The target is an archaeal Rho termination factor-like N-terminal domain-containing protein, possibly just one domain of it: MEPTLSDLTVDKLKAMANERGLSGYSKMKKSEIVTLLESPPQSEPEIEKPIPPPPIDLPPPRPPIIAPEVDEDQPPMPIPPPPNLTFLRENKVPEEPEIENIWPWAQQEMWPGRKVAQMVKSAMEAARSKNIAQATVILDEVGPHLGDRTKLVYPIGALLQRIGRVQAVDRLLDVASETYPEDSNVSNARSKLRP

The starting binder is a 122-residue nanobody: DVQLVESGGGSVQAGGSLRLSCAASGRTYEILSMAWFRQAPGKEREFVVAIYLFIGSTSYADSVKGRFTISVDNAKDTVYLQMNSLKPEDTAVYYCAAESFDDRSGEPYQYWGLGTQVTVSS

Predicted starting complex, target first:
């Protein structure tokens, strides 16, 4: 029994569109995506300029290589236990914005990436110049606005470490690992900050 | 989205030098790190070097340490790879890659260039 396209989730429909090489569907409503997929597969080349094909046979990219490629003789850490989300699968997971706060700061509205990037960079420059007070002020200003960006765990942890908040680094890594046990950004940050 | 365009590849004799460029455009403020990878014919793609823009640290593959130097021009959103003392083993297509901090996937690099050929002859 083949399902109709209307029976599929939006995520599945977007995956099907991506598999066909279509683009522009990320802003479409479900019904528009269904219509797109039901159209004859006639390339509409003008709308999407031919995107160069990705490089041939790319293997999965290597993990980020920001710290010295770890030659600390640490055994690989075990995979953290899975989150207990499986026990609550049927229950409506609260959609509440109660993000699992992994940061030392209570979270407020997530700021735009451009502002966060500028401030984190400025804090690191201050820390490198041994201006710990300035680094702390900048970090305390941006810290409540990081959101669930786990890729920031490493730079924020590095900042905390440089300004001497070592216990905050340990707590950040522990909470982030518990909250996002499958997130490679978190495991990479732990490897680099606590080799 | 971010687009990466490599340039500067070419042919050179062993012992020579080349400088590759990778120009980033689009939402470049979200880039955490940039890297160079290379792939020789019939071989797997391998890591060459990375620079983490927020921290300023760099990491080099052992095979290129002391010969290759990565640098960045933040005003132009461009990363450079200075390759000195080139060897025939360095012959490959060199790819630029970028990691976005605004991406929530577990993938380390979300953006890739099309590559630039480097050929080092005997």
């Amino acid at each position: 029994m083949e399902p109709t396209l209307s029976d599929l989730t939006v995520d599945k429909l977007k995956a099907m569109a991506n598999e066909r090489g279509l683009s522009g569907y990320s802003k479409m409503k479900k019904s528009e995506i269904v219509t797109l997929l039901e159209s004859p597969p006639q390339s509409e080349p003008e709308i999407e300029k031919p995107i160069p094909p990705p490089p041939i046979d790319l293997p999965p990219p290597r993990p980020p290589i920001i710290a010295p490629e770890v030659d600390e003789d640490q055994p690989p850490m075990p995979i953290p236990p899975p989150p207990n989300l499986t026990f609550l699968r049927e229950n409506k997971v609260p959609e509440e914005p109660e993000i699992e706060n992994i940061w030392p700061w209570a979270q407020q509205e997530m700021w735009p990436g451009r502002k966060v990037a500028q401030m984190v960079k400025s804090a690191m420059e201050a820390a490198r110049s041994k201006n710990i007070a300035q680094a702390t002020v900048i970090l305390d200003e941006v810290g409540p606005h990081l959101g669930d960006r786990t890729k920031l765990v490493y730079p924020i942890g590095a900042l905390l470490q440089r300004i001497g908040r070592v216990q905050a680094v340990d707590r950040l890594l522990d909470v982030a690992s518990e909250t996002y046990p499958e997130d490679s950004n978190v495991s990479n940050a732990r490897s680099k900050l606590r080799p | 989205d971010v687009q990466l365009v490599e340039s500067g590849g070419g042919s050179v004799q062993a012992g020579g030098s080349l400088r590759l460029s990778c120009a980033a455009s689009g939402r470049t403020y979200e880039i955490l790190s940039m890297a160079w990878f290379r792939q020789a014919p019939g071989k797997e793609r391998e890591f060459v070097v990375a620079i983490y823009l927020f921290i300023g640290s760099t990491s080099y593959a052992d095979s290129v340490k002391g010969r290759f130097t990565i640098s960045v021009d933040n005003a132009k959103d461009t990363v450079y790879l200075q390759m000195n003392s080139l060897k025939p083993e360095d012959t490959a297509v060199y790819y630029c890659a970028a990691e976005s901090f605004d991406d929530r996937s577990g993938e380390p690099y979300q953006y890739w260039g099309l590559g630039t050929q480097v050929t080092v002859s005997s």

The site is mostly helical. The target offers a nonpolar patch around Ala117, Val120, Leu152 and Pro155, bordered by charged residues including Arg114, Arg128, Asp148, Arg149 and Lys151. The nanobody covers the patch with Phe54 and Ile55 from CDR2 and Phe101 from CDR3, while polar CDR3 residues meet the border. Numbering runs sequentially along each chain and follows no antibody scheme. All structures and binding effects here are computed, and only experiments could confirm them. Each variant is made from, and compared with, the best design so far, called the incumbent.

The binder's Tyr109, in CDR3, rests against target Pro61, so what happens with Tyr109→Ala? The substitution is predicted to be strongly deleterious, and the starting design stays. No reliable bound arrangement emerges, leaving no new contacts to inspect. The ring may supply important packing, support the shape of CDR3, or both.

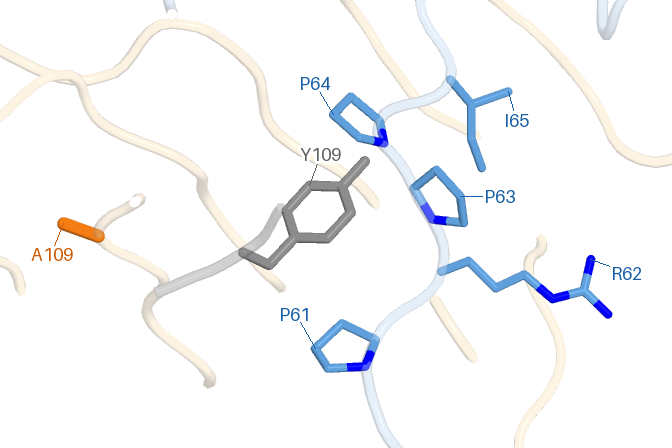
Tyr109→Ala is shown near target Pro61, Arg62 and Pro64, with the old side chain gray, the new one orange and target residues blue. In every panel, a dashed line is a polar contact in that particular model; the discussion ignores those that don't recur across predictions.

What about Leu32→Phe, at a CDR1 position that lies against target Lys151? This is also predicted to be strongly deleterious, and leucine remains. The binder cannot be placed with confidence; perhaps a rigid aromatic ring is too bulky for the space beside the lysine.

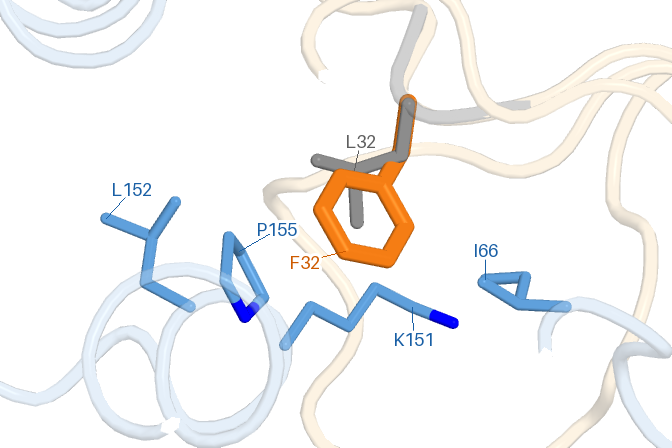
Leu32→Phe is shown with target Lys151, Leu152 and Pro155.

Gly106 in CDR3 makes a backbone hydrogen bond to target Ser184; how does Gly106→Ser fare? It is predicted to be beneficial and becomes the incumbent. Ser106 packs against target Asp183 and bonds backbone to backbone with Ser184. As the pose shifts, binder Ser105 gains a backbone hydrogen bond to target Asn185, binder Tyr52 reaches target Lys192, and the salt bridge with target Lys151 passes from binder Glu99 to Asp103. Serine, being less flexible than glycine, may steady this stretch of the loop.

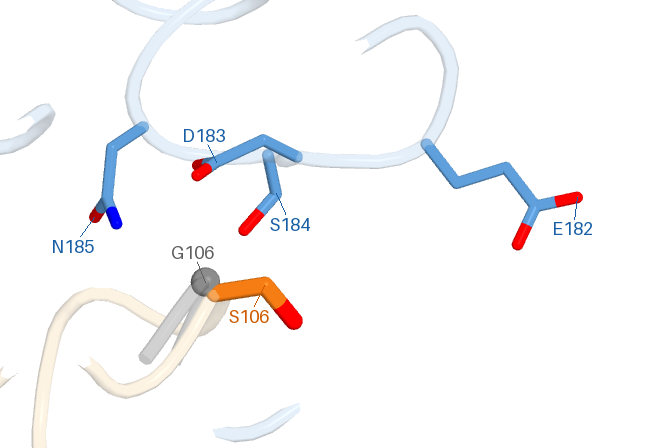
Gly106→Ser appears beside target Asp183, Ser184 and Asn185.

Asp102 in CDR3 forms a salt bridge with target Arg149, so what follows from Asp102→Phe? The effect is predicted to be deleterious, and aspartate stays. The ring lies against target Gly113 and Arg149, but the salt bridge is gone. Although binder Tyr52 gains a hydrogen bond to target Lys192, the binder's Tyr29, Phe54 and Phe101 each lose some packing. This position seems to suit a polar partner for the arginine better than a large ring.

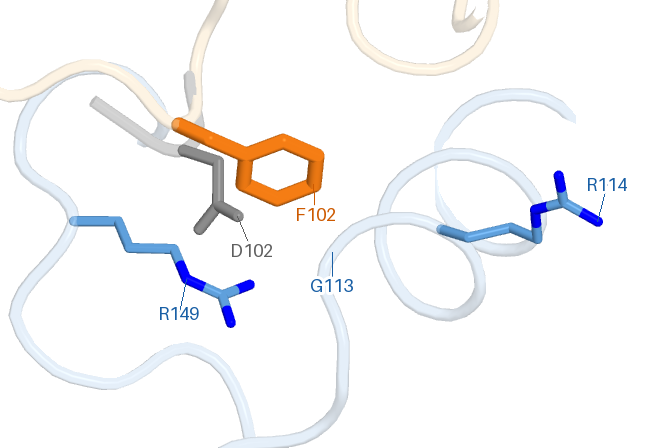
Asp102→Phe is drawn with target Gly113, Arg114 and Arg149.

What does Arg104→Ser do, given that this CDR3 arginine touches target Met110 and pairs with Asp148? It is predicted to be deleterious and is dropped. Serine makes no lasting target contact, and the shifted binder loses others, including the hydrogen bond from its Ser105 to target Asn185. Arginine's reach and positive charge probably both matter here.

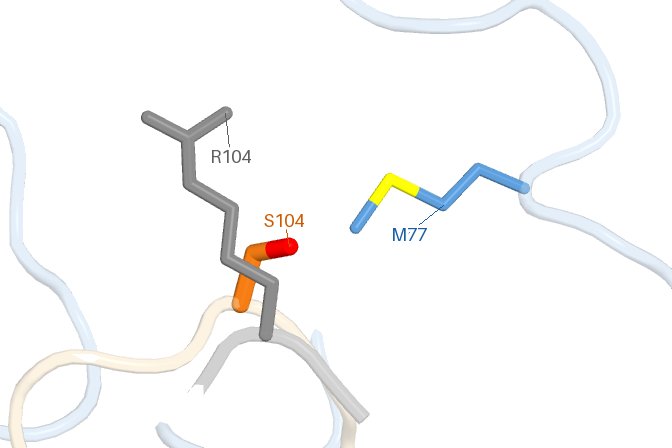
Arg104→Ser is shown with target Met77.

In CDR2, Ile55 sits against target Tyr154, Pro155 and Ala158, while Ser57 only grazes Tyr154; what comes of Ile55→Met + Ser57→Asp? The pair is predicted to be neutral, so the incumbent stands. Met55 keeps that packing and adds target Met124 and a backbone hydrogen bond to Arg128, while Asp57 hydrogen bonds to target Tyr154. The added contacts do not explain the unchanged result, and the substitutions could be offsetting each other.

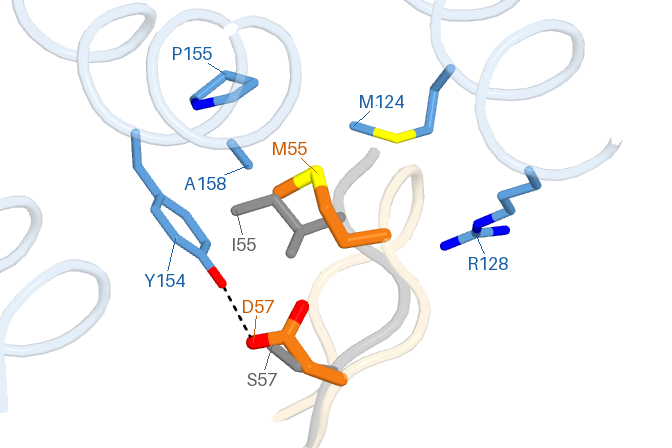
Ile55→Met + Ser57→Asp is shown among target Met124, Arg128, Tyr154, Pro155 and Ala158.

How about Leu32→Phe + Pro108→Glu, where the leucine contacts target Lys151 and the CDR3 proline brushes Lys151, Ser184, Asn185 and Asn188? This variant is predicted to be strongly deleterious and is set aside. It yields no dependable pose. Since Phe32 alone has a similar effect, we learn little about the glutamate.

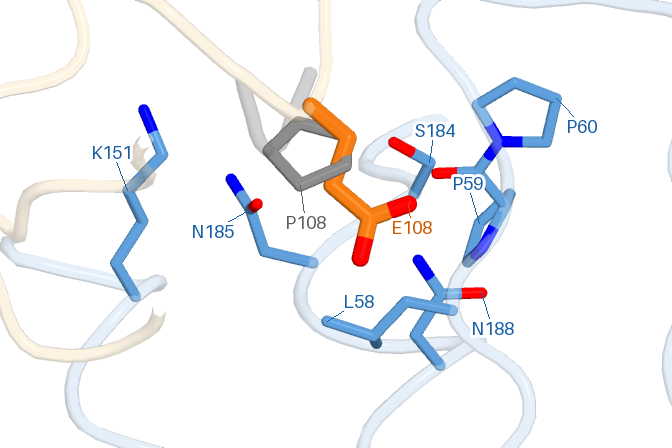
Pro108→Glu is drawn near target Lys151, Ser184, Asn185 and Asn188.

With binder Leu32 against target Lys151, and binder Phe54 on target Ala117 and Val120, what should we expect of Leu32→Arg + Phe54→Trp? Together they are predicted to be strongly deleterious, and neither is kept. Arg32 hydrogen bonds to the backbone of target Lys151, and Trp54 spreads onto target Lys121, Leu152 and Pro155. However, the pose moves, breaking the backbone pairing of binder Ser106 with target Ser184 and costing binder Tyr52 and Phe101 some packing. Extra bulk or a positive charge beside the lysine could be responsible.

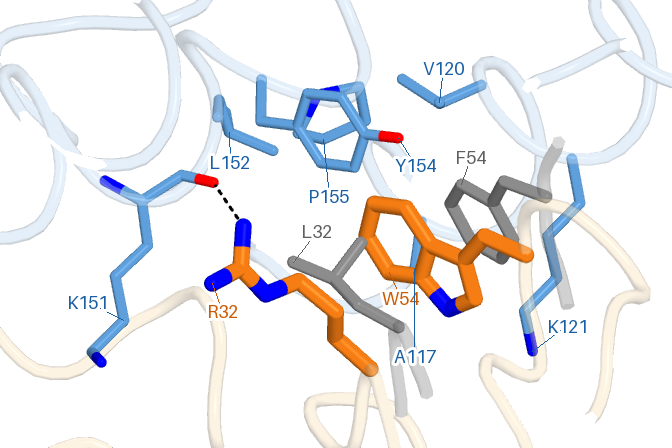
Leu32→Arg + Phe54→Trp appears with target Ala117, Val120, Lys121, Lys151 and Pro155.

What if the same leucine beside target Lys151 changes by Leu32→Asp? The substitution is predicted to be beneficial and is carried forward. In the shifted pose, Asp32 only skims target Lys151 and Pro155, so direct contacts do not account for the gain. A small, negative side chain may suit the lysine's surroundings, which would fit the poorer predictions for the variants bearing phenylalanine or arginine.

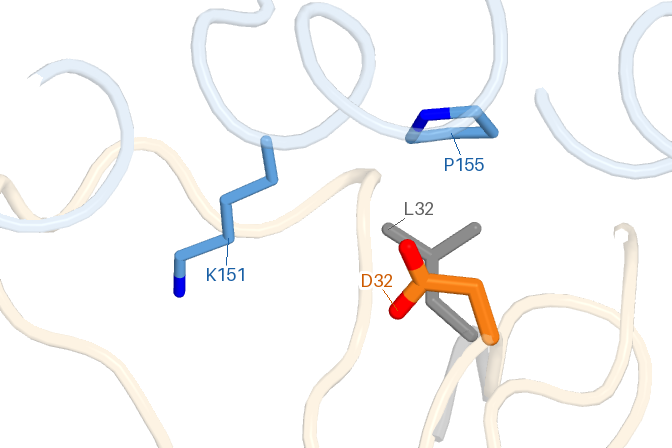
Leu32→Asp is shown beside target Lys151 and Pro155.

Binder Ile55 now makes a backbone hydrogen bond to target Arg128 and contacts Tyr154, Pro155 and Ala158; what does Ile55→Met do alone? It is predicted to be strongly deleterious, so isoleucine stays. Methionine keeps the hydrogen bond and reaches target Met124, but leaves Pro155. Elsewhere, binder Tyr52, Asp103 and Arg104 lose their interactions with target Tyr154, Lys151 and Met110, respectively. The compact, branched isoleucine may seat the binder better; the earlier neutral result could reflect the accompanying Asp57 or the different residue at position 32.

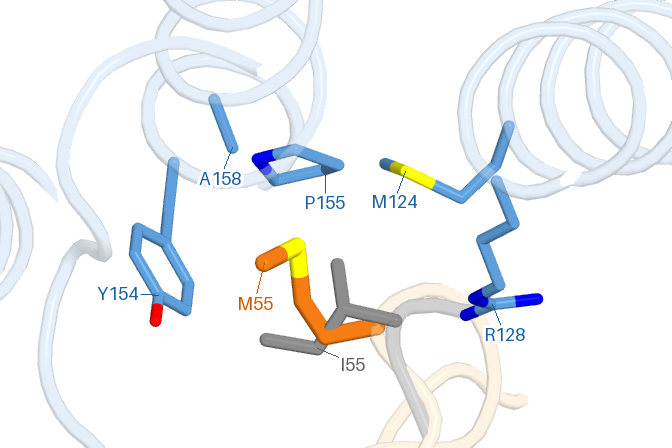
Ile55→Met is drawn with target Met124, Arg128, Tyr154, Pro155 and Ala158.

Returning to the salt bridge between binder Asp102 and target Arg149, how does Asp102→Asn turn out? It is predicted to be beneficial, giving a new incumbent. Asn102 hydrogen bonds to the same arginine as the pose adjusts. Taken with the phenylalanine result, this suggests that modest size and polarity matter here, while a negative charge is dispensable.

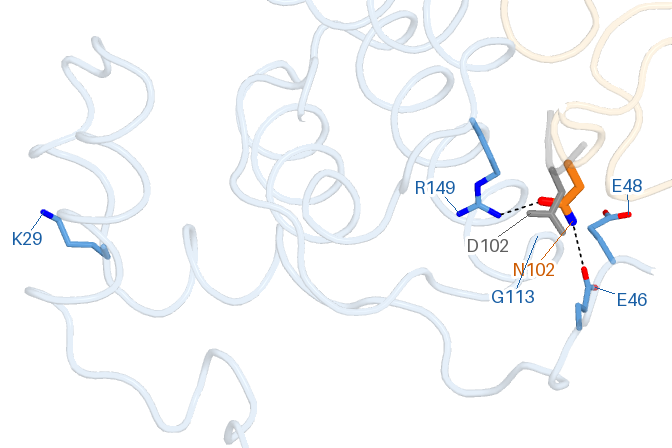
Asp102→Asn is shown with target residues including Gly113 and Arg149.

Binder Arg104 lies along target Met110 and Arg149 and forms a salt bridge with Asp148, so what happens with Arg104→Trp? The change is predicted to be strongly deleterious, and arginine is retained. No trustworthy pose is found. Tryptophan is large and serine is small, but neither can pair with a negative charge, which points to the salt bridge as the likely requirement.

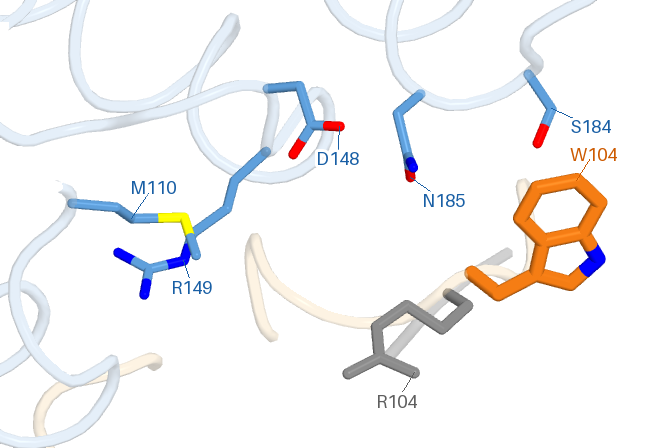
Arg104→Trp appears near target Met110, Asp148 and Arg149.

What of Ile55→Met + Pro108→Tyr, when the isoleucine packs against target Met124, Tyr154, Pro155 and Ala158 and the proline lightly touches Ser184, Asn185 and Asn188? The combination is predicted to be strongly deleterious and is discarded. Its bound position is too uncertain to interpret. Methionine is already unfavorable alone in a similar design, so tyrosine cannot be singled out.

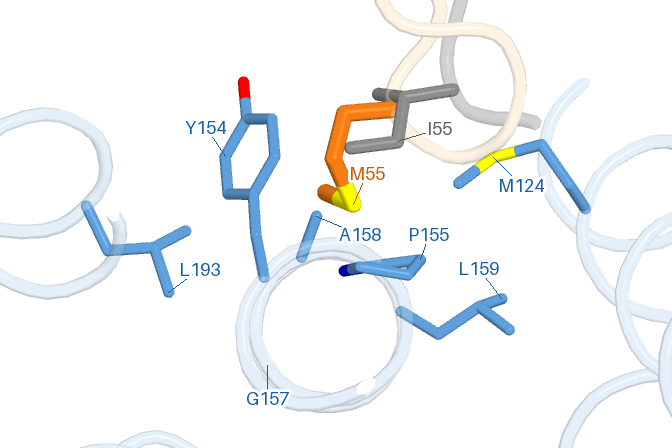
Ile55→Met is shown among target Met124, Tyr154, Pro155 and Ala158.

Tyr29 in CDR1 rests on target Gly113 and Arg114, and Glu99 in CDR3 once again forms a salt bridge with target Lys151; what follows from Tyr29→Gln + Glu99→Ser? The pair is predicted to be strongly beneficial, and both are carried forward. Gln29 still lies against target Arg114, and Ser99 hydrogen bonds to Lys151. Binder Asp103 loses its salt bridge to that lysine, but binder Ser100 and Pro108 gain backbone hydrogen bonds to it, and binder Glu30 bonds to the backbone of target Arg114. The smaller serine may let CDR3 close around the lysine, although the credit cannot be divided between the substitutions.

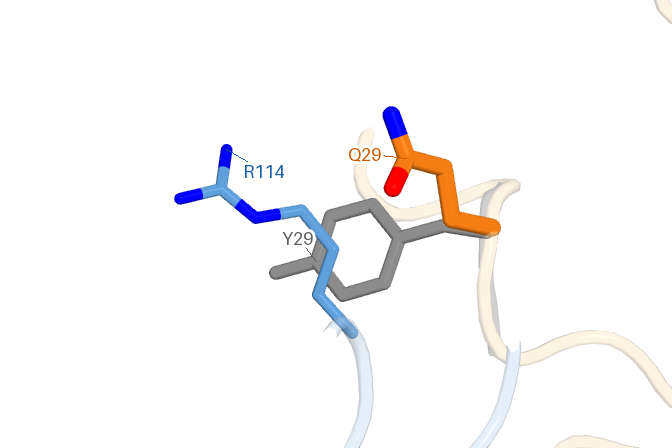
Tyr29→Gln is drawn beside target Arg114.

Binder Asp32 hardly meets target Lys151, whereas binder Phe54 covers target Ala117, Val120, Lys121 and Pro155, so how does Asp32→Asn + Phe54→Asn fare? It is predicted to be strongly deleterious, leaving the incumbent in place. Asn32 hydrogen bonds to the backbone of target Lys151, but Asn54 gives up target Val120, Pro155 and a backbone hydrogen bond to Arg128. Binder Ser99 also loses its bond to Lys151, though Asp103 regains its salt bridge. Taking a ring off the nonpolar patch is a plausible cause, but the lost charge at position 32 may contribute.

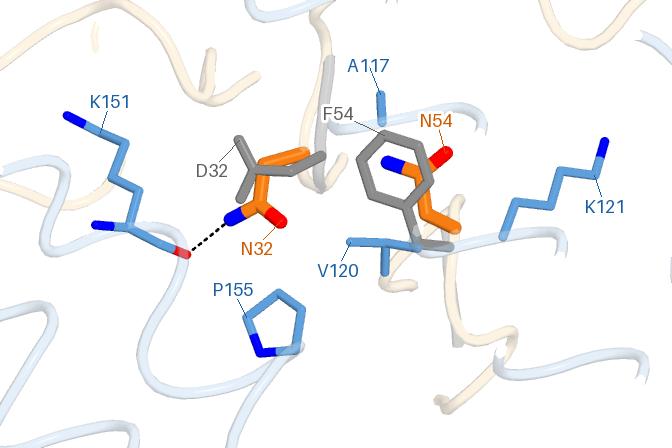
Asp32→Asn + Phe54→Asn appears with target Ala117, Val120, Lys121, Lys151 and Pro155.

Ser57 in CDR2 now hydrogen bonds to target Tyr154; what does Ser57→Gly do? It is predicted to be deleterious, and serine stays. Glycine has no persistent target contact, although binder Ile55 picks up target Met124. The missing hydroxyl, or a looser loop, probably explains the cost.

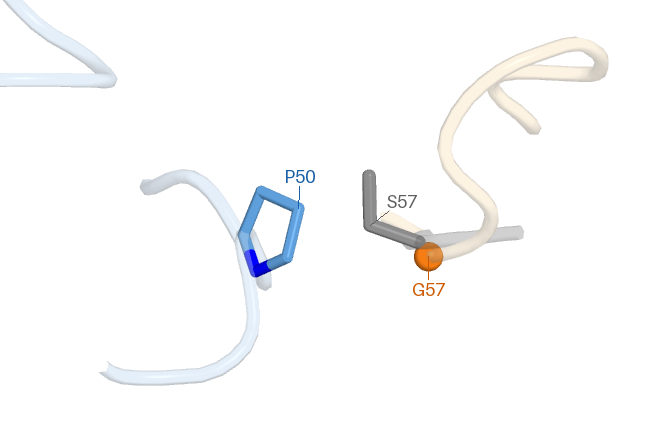
Ser57→Gly is shown with target Pro50.

And Thr58→Ile, at the neighboring CDR2 position, which has no stable contact with the target? This is predicted to be neutral and is not adopted. The pose shifts, but isoleucine finds no partner either, consistent with a position outside the interface.

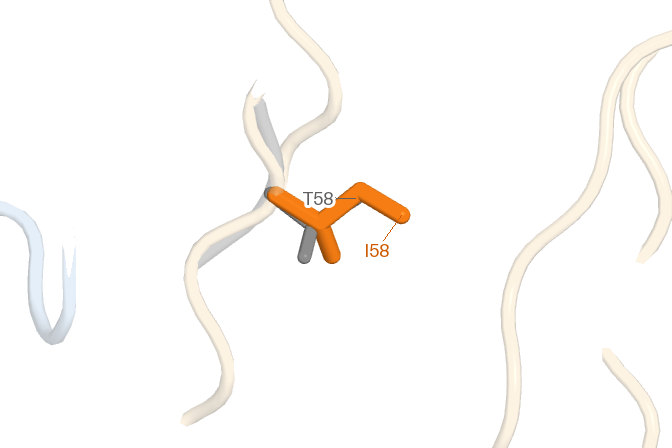
Thr58→Ile is shown with no target residue close enough to draw.

The best design overall carries Tyr29→Gln + Leu32→Asp + Glu99→Ser + Asp102→Asn + Gly106→Ser. It is predicted to be far better than the start, with a confidently modelled interface, and its sequence is: DVQLVESGGGSVQAGGSLRLSCAASGRTQEIDSMAWFRQAPGKEREFVVAIYLFIGSTSYADSVKGRFTISVDNAKDTVYLQMNSLKPEDTAVYYCAASSFNDRSSEPYQYWGLGTQVTVSS

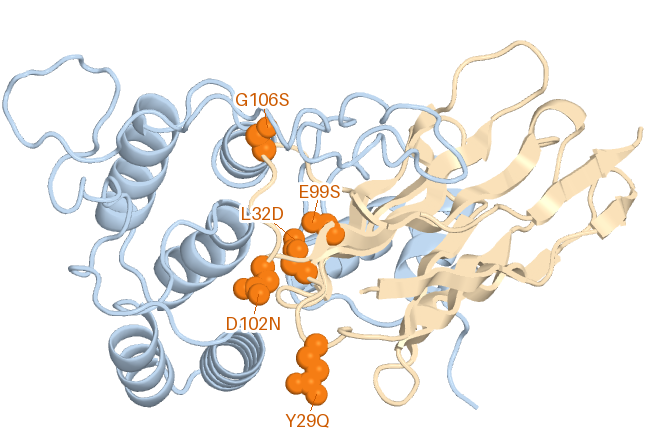
The final complex shows the target in pale blue and the binder in pale orange, with side chains that differ from the start as orange spheres.

What, then, does this target want? The predictions favor a nonpolar core of binder Phe54, Ile55 and Phe101 on the target's helices, with binder Tyr52 and Ser57 engaging target Tyr154. Around that core they favor small polar side chains on the binder: Asp32 near target Lys151, Asn102 at target Arg149 and Ser106 beside target Ser184. Binder Gln29 and Ser99 are favored as a pair, with the serine and the CDR3 backbone hydrogen bonding to target Lys151. The predictions also favor keeping the binder's long, positive Arg104 opposite target Asp148, along with its Tyr109 ring. They argue against large aromatics at binder positions 32, 102 and 104, methionine alone at 55, and glycine at 57, and they give little reason to chase extra local contacts that unseat the rest of the interface.